Designing a nanobody against a probable transposase from Lentisphaera

The site on this probable transposase from Lentisphaera posed a problem of mixed chemistry. Its helices and loops placed methionines and aromatic rings beside glutamates and lysines, so a binder had to cover nonpolar surface while accommodating charges of both signs. All structures were computed, and the outcomes reflect predicted interface scores rather than measured affinities.

Target sequence: MGKSLSQIYIHTIFHISFSDPVKIPNSLQDDLHKYIAGHCKSESCIPILINGTEDHIHLLTSLSKSISASSFVNKIKSTSSKWIKSNSHEHGLILKKFSWQKGYGVFSVSPSILDKVKAYVENQQEHHKRMTFKEEYMMFLEQYKIDLDDEKYLWVD

Starting nanobody: QVQLQESGGGLVQAGGSLRLSCAASGSNGRPPFMGWYRQAPGKEREQVAGITSFGFTNYADSVKGRFTISRDNDTVYLQMNSLKPEDTAVYYCAALVIDIDDFFPDAKYWGQGTQVTVSS

The predicted pose of the binder on its target:
Amino acid sequence: MGKSLSQIYIHTIFHISFSDPVKIPNSLQDDLHKYIAGHCKSESCIPILINGTEDHIHLLTSLSKSISASSFVNKIKSTSSKWIKSNSHEHGLILKKFSWQKGYGVFSVSPSILDKVKAYVENQQEHHKRMTFKEEYMMFLEQYKIDLDDEKYLWVD
Amino acid sequence: QVQLQESGGGLVQAGGSLRLSCAASGSNGRPPFMGWYRQAPGKEREQVAGITSFGFTNYADSVKGRFTISRDNDTVYLQMNSLKPEDTAVYYCAALVIDIDDFFPDAKYWGQGTQVTVSS
Repeated sequence: MGKSLSQIYIHTIFHISFSDPVKIPNSLQDDLHKYIAGHCKSESCIPILINGTEDHIHLLTSLSKSISASSFVNKIKSTSSKWIKSNSHEHGLILKKFSWQKGYGVFSVSPSILDKVKAYVENQQEHHKRMTFKEEYMMFLEQYKIDLDDEKYLWVD
Repeated sequence: QVQLQESGGGLVQAGGSLRLSCAASGSNGRPPFMGWYRQAPGKEREQVAGITSFGFTNYADSVKGRFTISRDNDTVYLQMNSLKPEDTAVYYCAALVIDIDDFFPDAKYWGQGTQVTVSS
């Protein structure tokens, strides 16, 4: 049997807990992004770019044909949460209480806009000097034409 | 560039109602997102409500059930019912805009603000 072809790029977004927020220290963010990149590779999902702010992550990857988006994101959230907590004695004991929100956003990325998505993810720190996460996420709903009945899906733990 | 013109602020007694409106104009056409924000003395500006061009809305917890955002093309409205003294603030309209060649938002524009004062 011949090999199946798959070229799926996804843009994944997830936020810290809304009900009990523990922000990610600036000093930890670069190491966190490197840690996440390693776990993307271990899931056969090529990490193209990872960035974020103190309260959320943007993850641009391929998606392996052997894993669902939900399984991939859950593994990344689970391992990164544990990693963040393990840094608590060096970077602050409050990190022991760290958790991600329960939900996430996953958006398909066409090769034709991949460079635009990369540029957007690269500029996250500057972007969020002017826009909040909720504003950003509302714009993603608009641009991806996602019609939701109620916003409660978006801001729950 | 987008210009935003707010109206409808004023003085109202607790339990009363006000309706704010904000008209967007400029070269960028219909903004994909418009919203209302407020800033009380000594506080950070906070989002009150937002609405996308296809009608999806969100609200701050403090105003859910009392405030309703709506949109007619380039004009956004905020119906404010059951007003409380805690709602006293300057209310700002904002629009998020996408550059002609972009897919993602890259600019945020603000109105001048309109005062809402709720007396007890």

Numbering is sequential along each chain and follows no antibody scheme. All substitutions were in the binder, and every residue mentioned from position 113 upward belongs to the target. Each candidate was built on and compared with the running best, initially the starting nanobody.

1. S53R + F104N was inferior by the score. The binder's Ser53, in CDR2, had hydrogen-bonded to the target's Glu142, while Phe104, in CDR3, had rested against Val117, Tyr120 and Phe140. The candidate could not be placed reliably. A small polar amide probably suited that nonpolar patch poorly, although the two substitutions could not be separated.

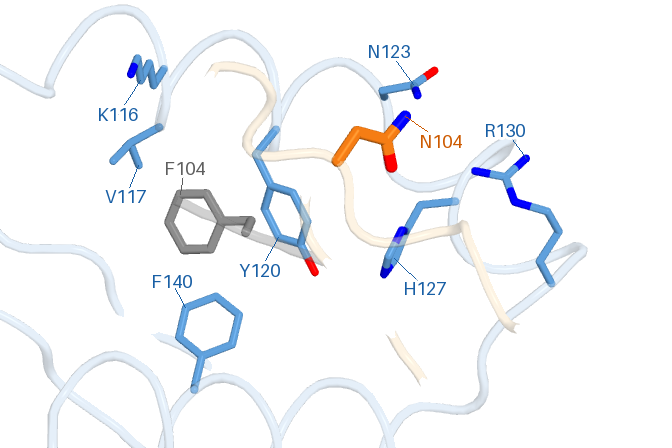
F104N laid onto the earlier pose near target Val117, Tyr120 and Phe140, with the old side chain gray, the new one orange and target residues blue. Here and below, any dashes link polar atoms that lie close in one sampled model; a bond that most other predictions lack is treated as absent in the text.

2. With S53R + F103I, predicted affinity decreased. Phe103, in CDR3, had lain against the target's Ile113, Gln143 and Tyr144, with a backbone hydrogen bond to Gln143. No dependable binding geometry emerged. Isoleucine may have covered too little surface, but Arg53 remained a possible cause.

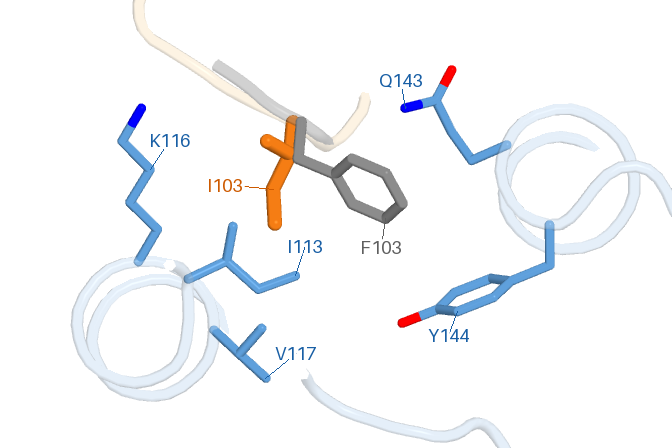
F103I beside target Ile113, Gln143 and Tyr144.

3. P32I + F56I raised predicted affinity and became the running best. In CDR1, Ile32 kept proline's contacts with the target's Met139 and Glu142 and added Gln143. In CDR2, Ile56 retained Met138 and Leu141, exchanging Leu148, Glu151 and Leu154 for Asp147. Phe104 also gained Lys116 and Met139, while some other methionine contacts disappeared. The nonpolar surfaces may have settled into a better fit, but neither substitution could be credited alone.

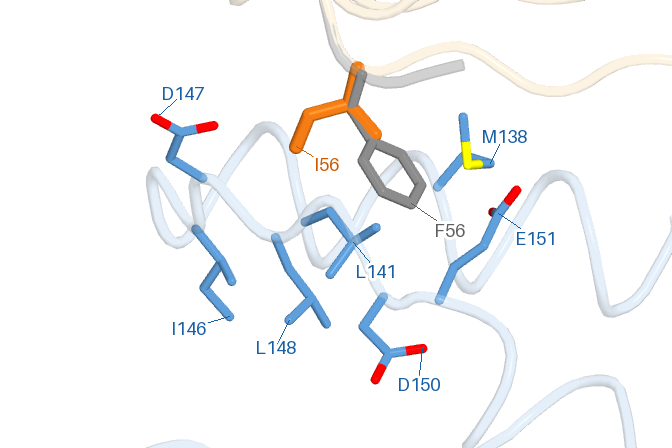
F56I among target Met138, Leu141, Asp147 and Leu148.

4. F103L + F104S was far inferior by the score. Both CDR3 rings were removed from the target surface running from Ile113 to Tyr144, and the model found no convincing placement. Leucine and especially serine presumably offered too little nonpolar area to replace them.

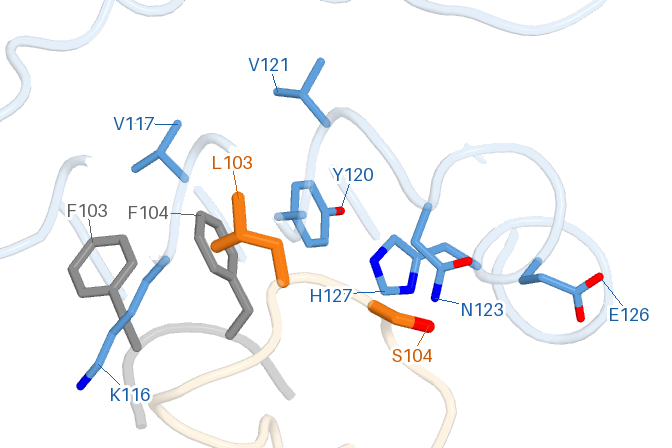
F103L + F104S laid onto the earlier pose near target Lys116, Val117 and Tyr120.

5. Predicted affinity fell sharply with S53R + F104P, and the binding geometry was again uncertain. Proline could hardly span the target's Val117, Tyr120 and Phe140 as Phe104 had, and it may also have constrained the loop. The accompanying loss of Ser53 prevented firm attribution.

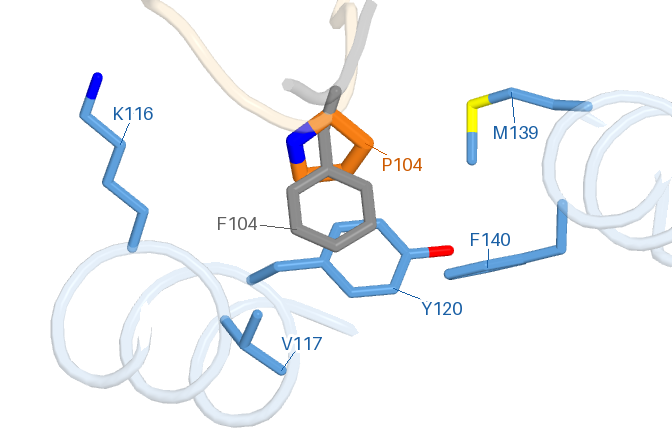
F104P near target Val117, Tyr120 and Phe140.

6. D102E + F103L was expected to hurt binding. The binder's Asp102 had only grazed the target's Lys116, and glutamate preserved its charge. No trustworthy complex was obtained, but losing the Phe103 ring from Ile113, Gln143 and Tyr144 seemed the likelier cause.

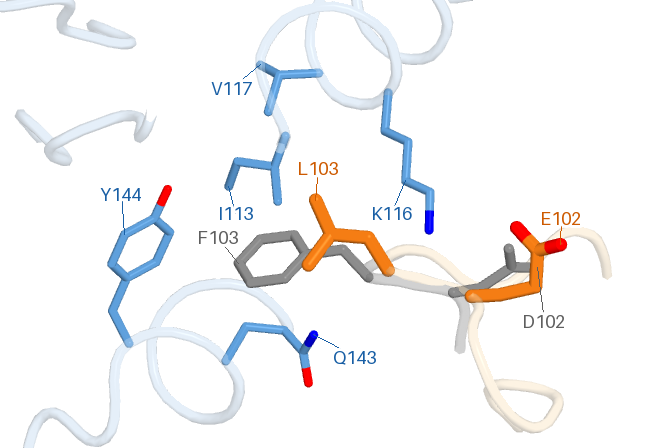
D102E + F103L near target Ile113, Lys116 and Tyr144.

7. F54R was superior by the score and joined the running best. Phe54, in CDR2, had simply leaned on the target's Glu142 and Lys145. Arginine kept both contacts and added a backbone hydrogen bond to Glu142, a hydrogen bond to the Lys145 backbone and a salt bridge with Asp147. Nearby, Thr52 gained a hydrogen bond to Glu142 as Ser53 lost its backbone bond. A long, positive hydrogen-bond donor apparently suited this acidic edge.

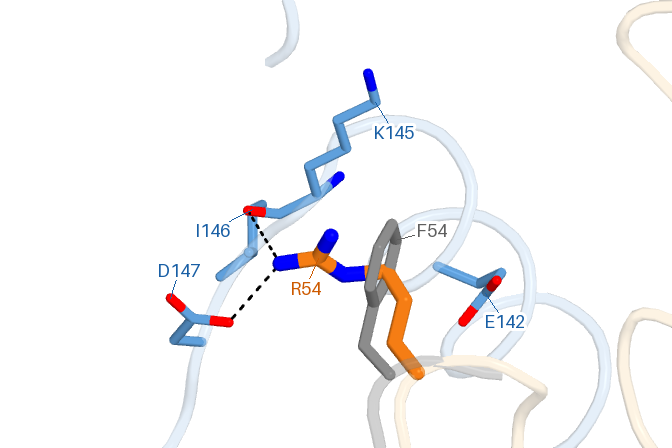
F54R beside target Glu142, Lys145 and Asp147.

8. K108Y was predicted to diminish binding greatly. Lys108, in CDR3, had formed a salt bridge with the target's Glu135. Tyrosine hydrogen-bonded to the same glutamate and touched Met131, but these neutral contacts apparently could not replace the charge pair.

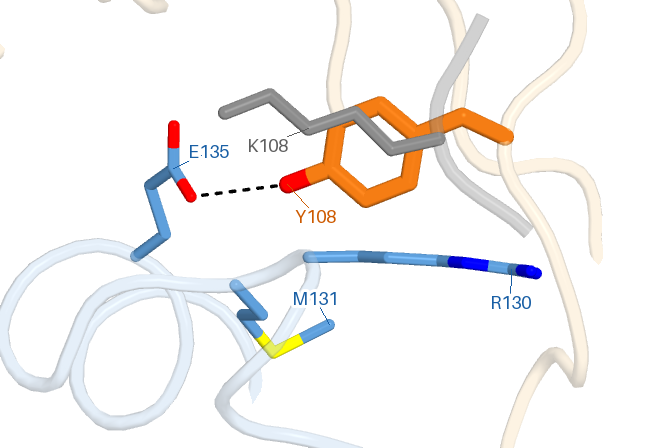
K108Y beside target Met131 and Glu135.

9. For I32Q + R54Q, predicted affinity was lower. Gln32 still met the target's Met139, as isoleucine had. Gln54 hydrogen-bonded to Glu142 but lost Lys145 and Asp147, and elsewhere the binder's Asp102 lost a salt bridge with Lys116. The contacts pointed toward position 54 without isolating it.

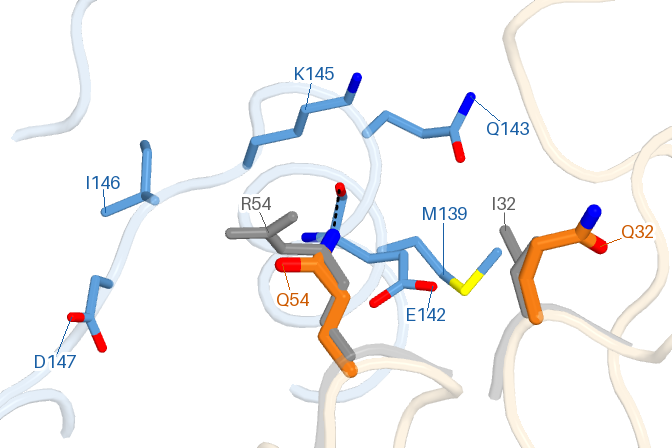
I32Q + R54Q near target Met139, Glu142 and Asp147.

10. T57K + F104M decreased predicted affinity. Position 57, in CDR2, only brushed the target's Met138 and Glu151 with either side chain. Met104 kept Tyr120 and Phe140 but gave up Lys116, Val117 and Met139. Although neighboring binder residues gained contacts, a flexible chain probably filled this patch less well than a broad ring.

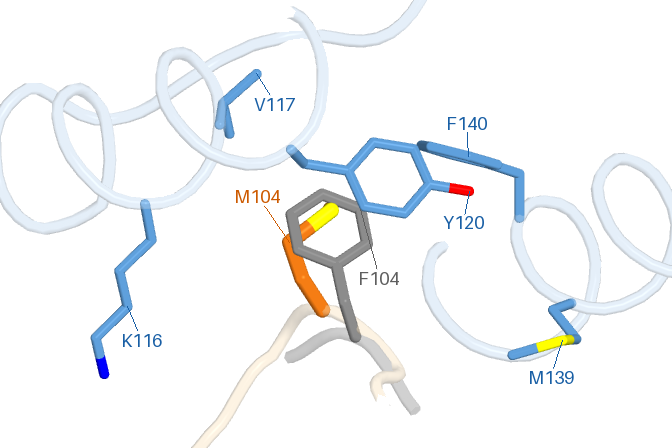
F104M among target Val117, Tyr120 and Phe140.

11. D101N + P105I, both in CDR3, proved far inferior by the score. Asn101 preserved the backbone hydrogen bond to the target's Lys116, and Ile105 added Met131 to proline's contact with Met139. The Asp102 salt bridge to Lys116 disappeared, but the contacts hardly explained so large a decline. Lost negative charge or lost loop rigidity may have contributed.

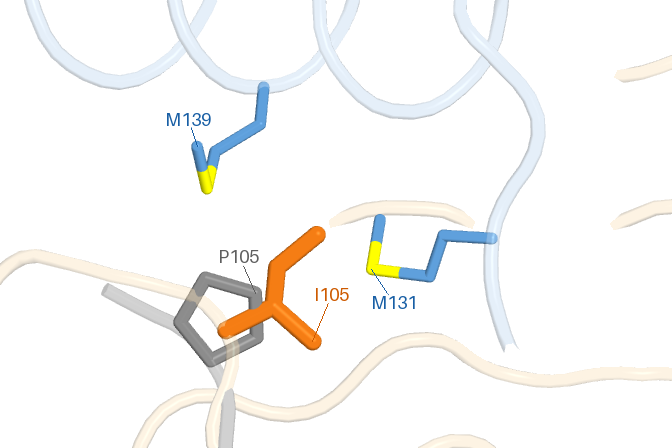
P105I beside target Met131 and Met139.

12. Predicted affinity was much lower with T52N + R54E. Thr52 had touched the target's Met138 and hydrogen-bonded to Glu142, while Arg54 had paired with Asp147. The candidate had no reliable placement. Glu54 plausibly repelled the two target carboxylates, although Asn52 may have shared responsibility.

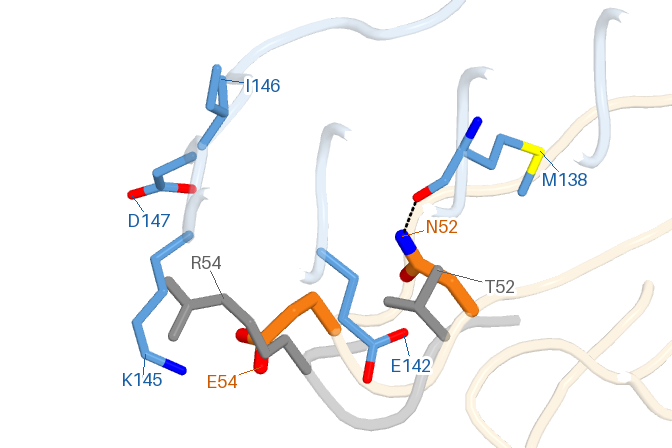
T52N + R54E near target Met138, Glu142 and Asp147.

13. F33Y + N58V left predicted affinity about the same and was not retained. Tyr33, in CDR1, contacted the target's Glu135 and Met138 just as phenylalanine had. Val58, in CDR2, kept Met138 and traded Glu151 for Trp155. Both positions seemed tolerant, and the Asp102 salt bridge was lost without evident cost.

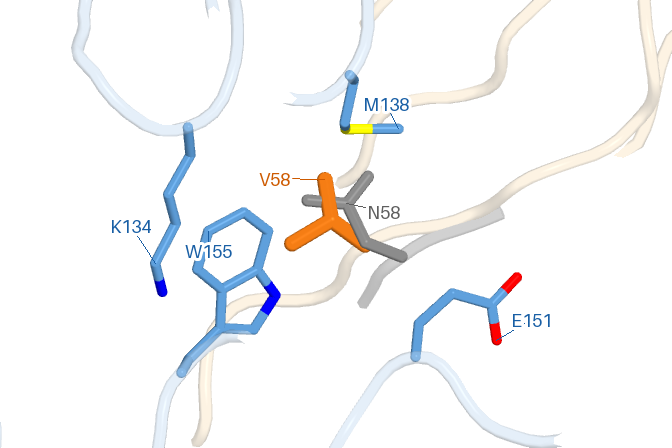
N58V near target Met138, Glu151 and Trp155.

14. R54Q alone was expected to hurt binding. Glutamine kept hydrogen bonds with the target's Glu142 but, unlike arginine, engaged neither Lys145 nor Asp147. This isolated comparison suggested that arginine's reach, charge or both mattered beyond simple polarity.

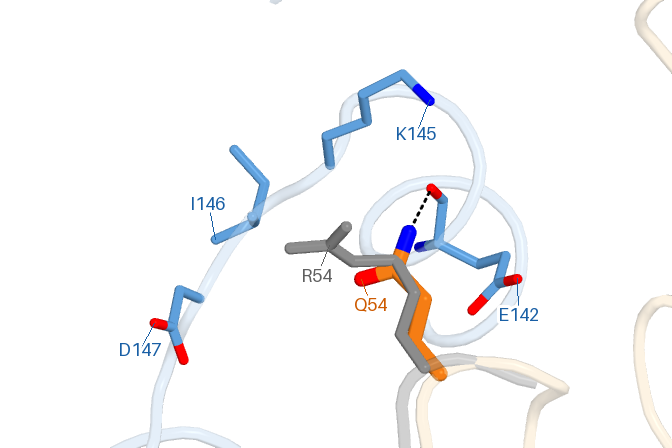
R54Q beside target Glu142, Lys145 and Asp147.

15. R30S + F33L, both in CDR1, was roughly equivalent by the score, and the running best stood. Ser30 lost arginine's marginal contact with the target's Gln143. Leu33 kept Glu135 but not Met138, while the binder's framework Gln47 gained a hydrogen bond to Glu135, perhaps compensating.

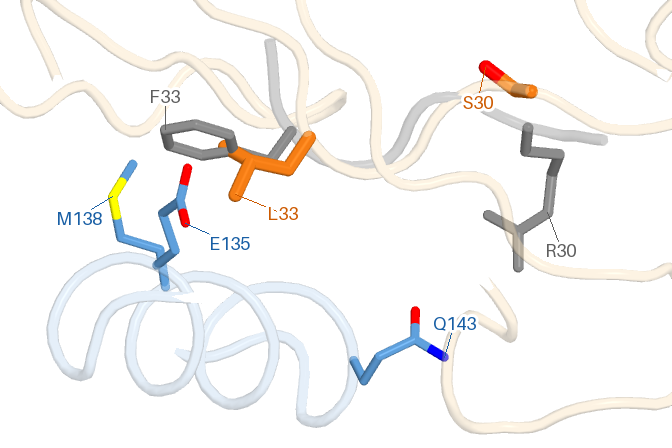
R30S + F33L near target Glu135, Met138 and Gln143.

16. S53R + L96F was predicted to boost binding and became the running best. Leu96, in CDR3, had scarcely reached the target's Met131 and Glu135, whereas phenylalanine lay against both and Met139. Arg53 lost serine's hydrogen bond and only skimmed Glu142. Ile56 gained Leu148, while the Arg54 and Asp102 salt bridges disappeared. A ring filling space between the methionines was the likelier benefit, though it was never tested alone. Arg53 was tolerable here, which cast suspicion on its partners in candidates 1, 2 and 5.

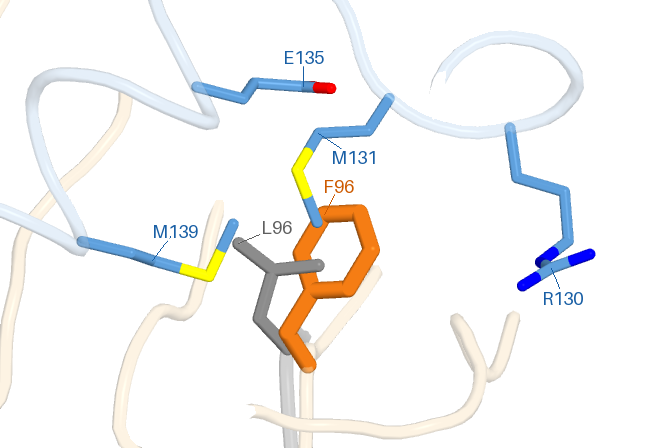
L96F among target Met131, Glu135 and Met139.

17. With F33Y + F103I, predicted affinity decreased. Tyr33 preserved the contacts with the target's Glu135, Met138 and Met139. Ile103 kept Ile113 and the backbone hydrogen bond to Gln143 but no longer rested against Gln143 or Tyr144. Restoration of the Arg54 salt bridge did not offset the decline. Because Tyr33 had seemed harmless in candidate 13, the missing ring at 103 was the more probable cause.

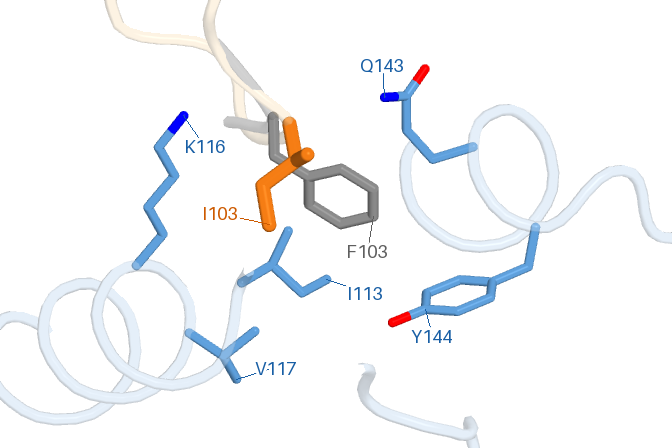
F103I beside target Ile113, Gln143 and Tyr144.

The overall best was candidate 16, carrying P32I + S53R + F54R + F56I + L96F. It was far superior to the starting nanobody by the score, and its interface was predicted with moderate confidence.

Final nanobody: QVQLQESGGGLVQAGGSLRLSCAASGSNGRPIFMGWYRQAPGKEREQVAGITRRGITNYADSVKGRFTISRDNDTVYLQMNSLKPEDTAVYYCAAFVIDIDDFFPDAKYWGQGTQVTVSS

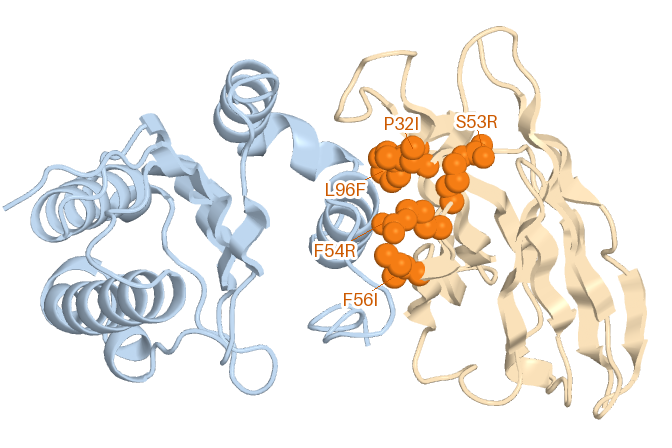
The final complex, with the target pale blue, the binder pale orange and the side chains that differ from the start as orange spheres.

The predictions favored aromatic rings in CDR3: Phe103 against the target's Ile113, Gln143 and Tyr144, Phe104 against Val117, Tyr120 and Phe140, and probably Phe96 between Met131 and Met139. They also favored positive side chains near target acids. Lys108 paired with Glu135, and Arg54 lay along Glu142 and Lys145, although its salt bridge to Asp147 was absent from the final model. Isoleucines at 32 and 56, introduced together, suited the nonpolar surface around Met139 and Leu141, while positions 30, 33 and 58 appeared permissive. The changes to avoid, by these predictions, were replacing either ring at 103 or 104 with a smaller or nonaromatic side chain, removing the positive charge at 54 or 108, and altering Asp101 and Pro105 together.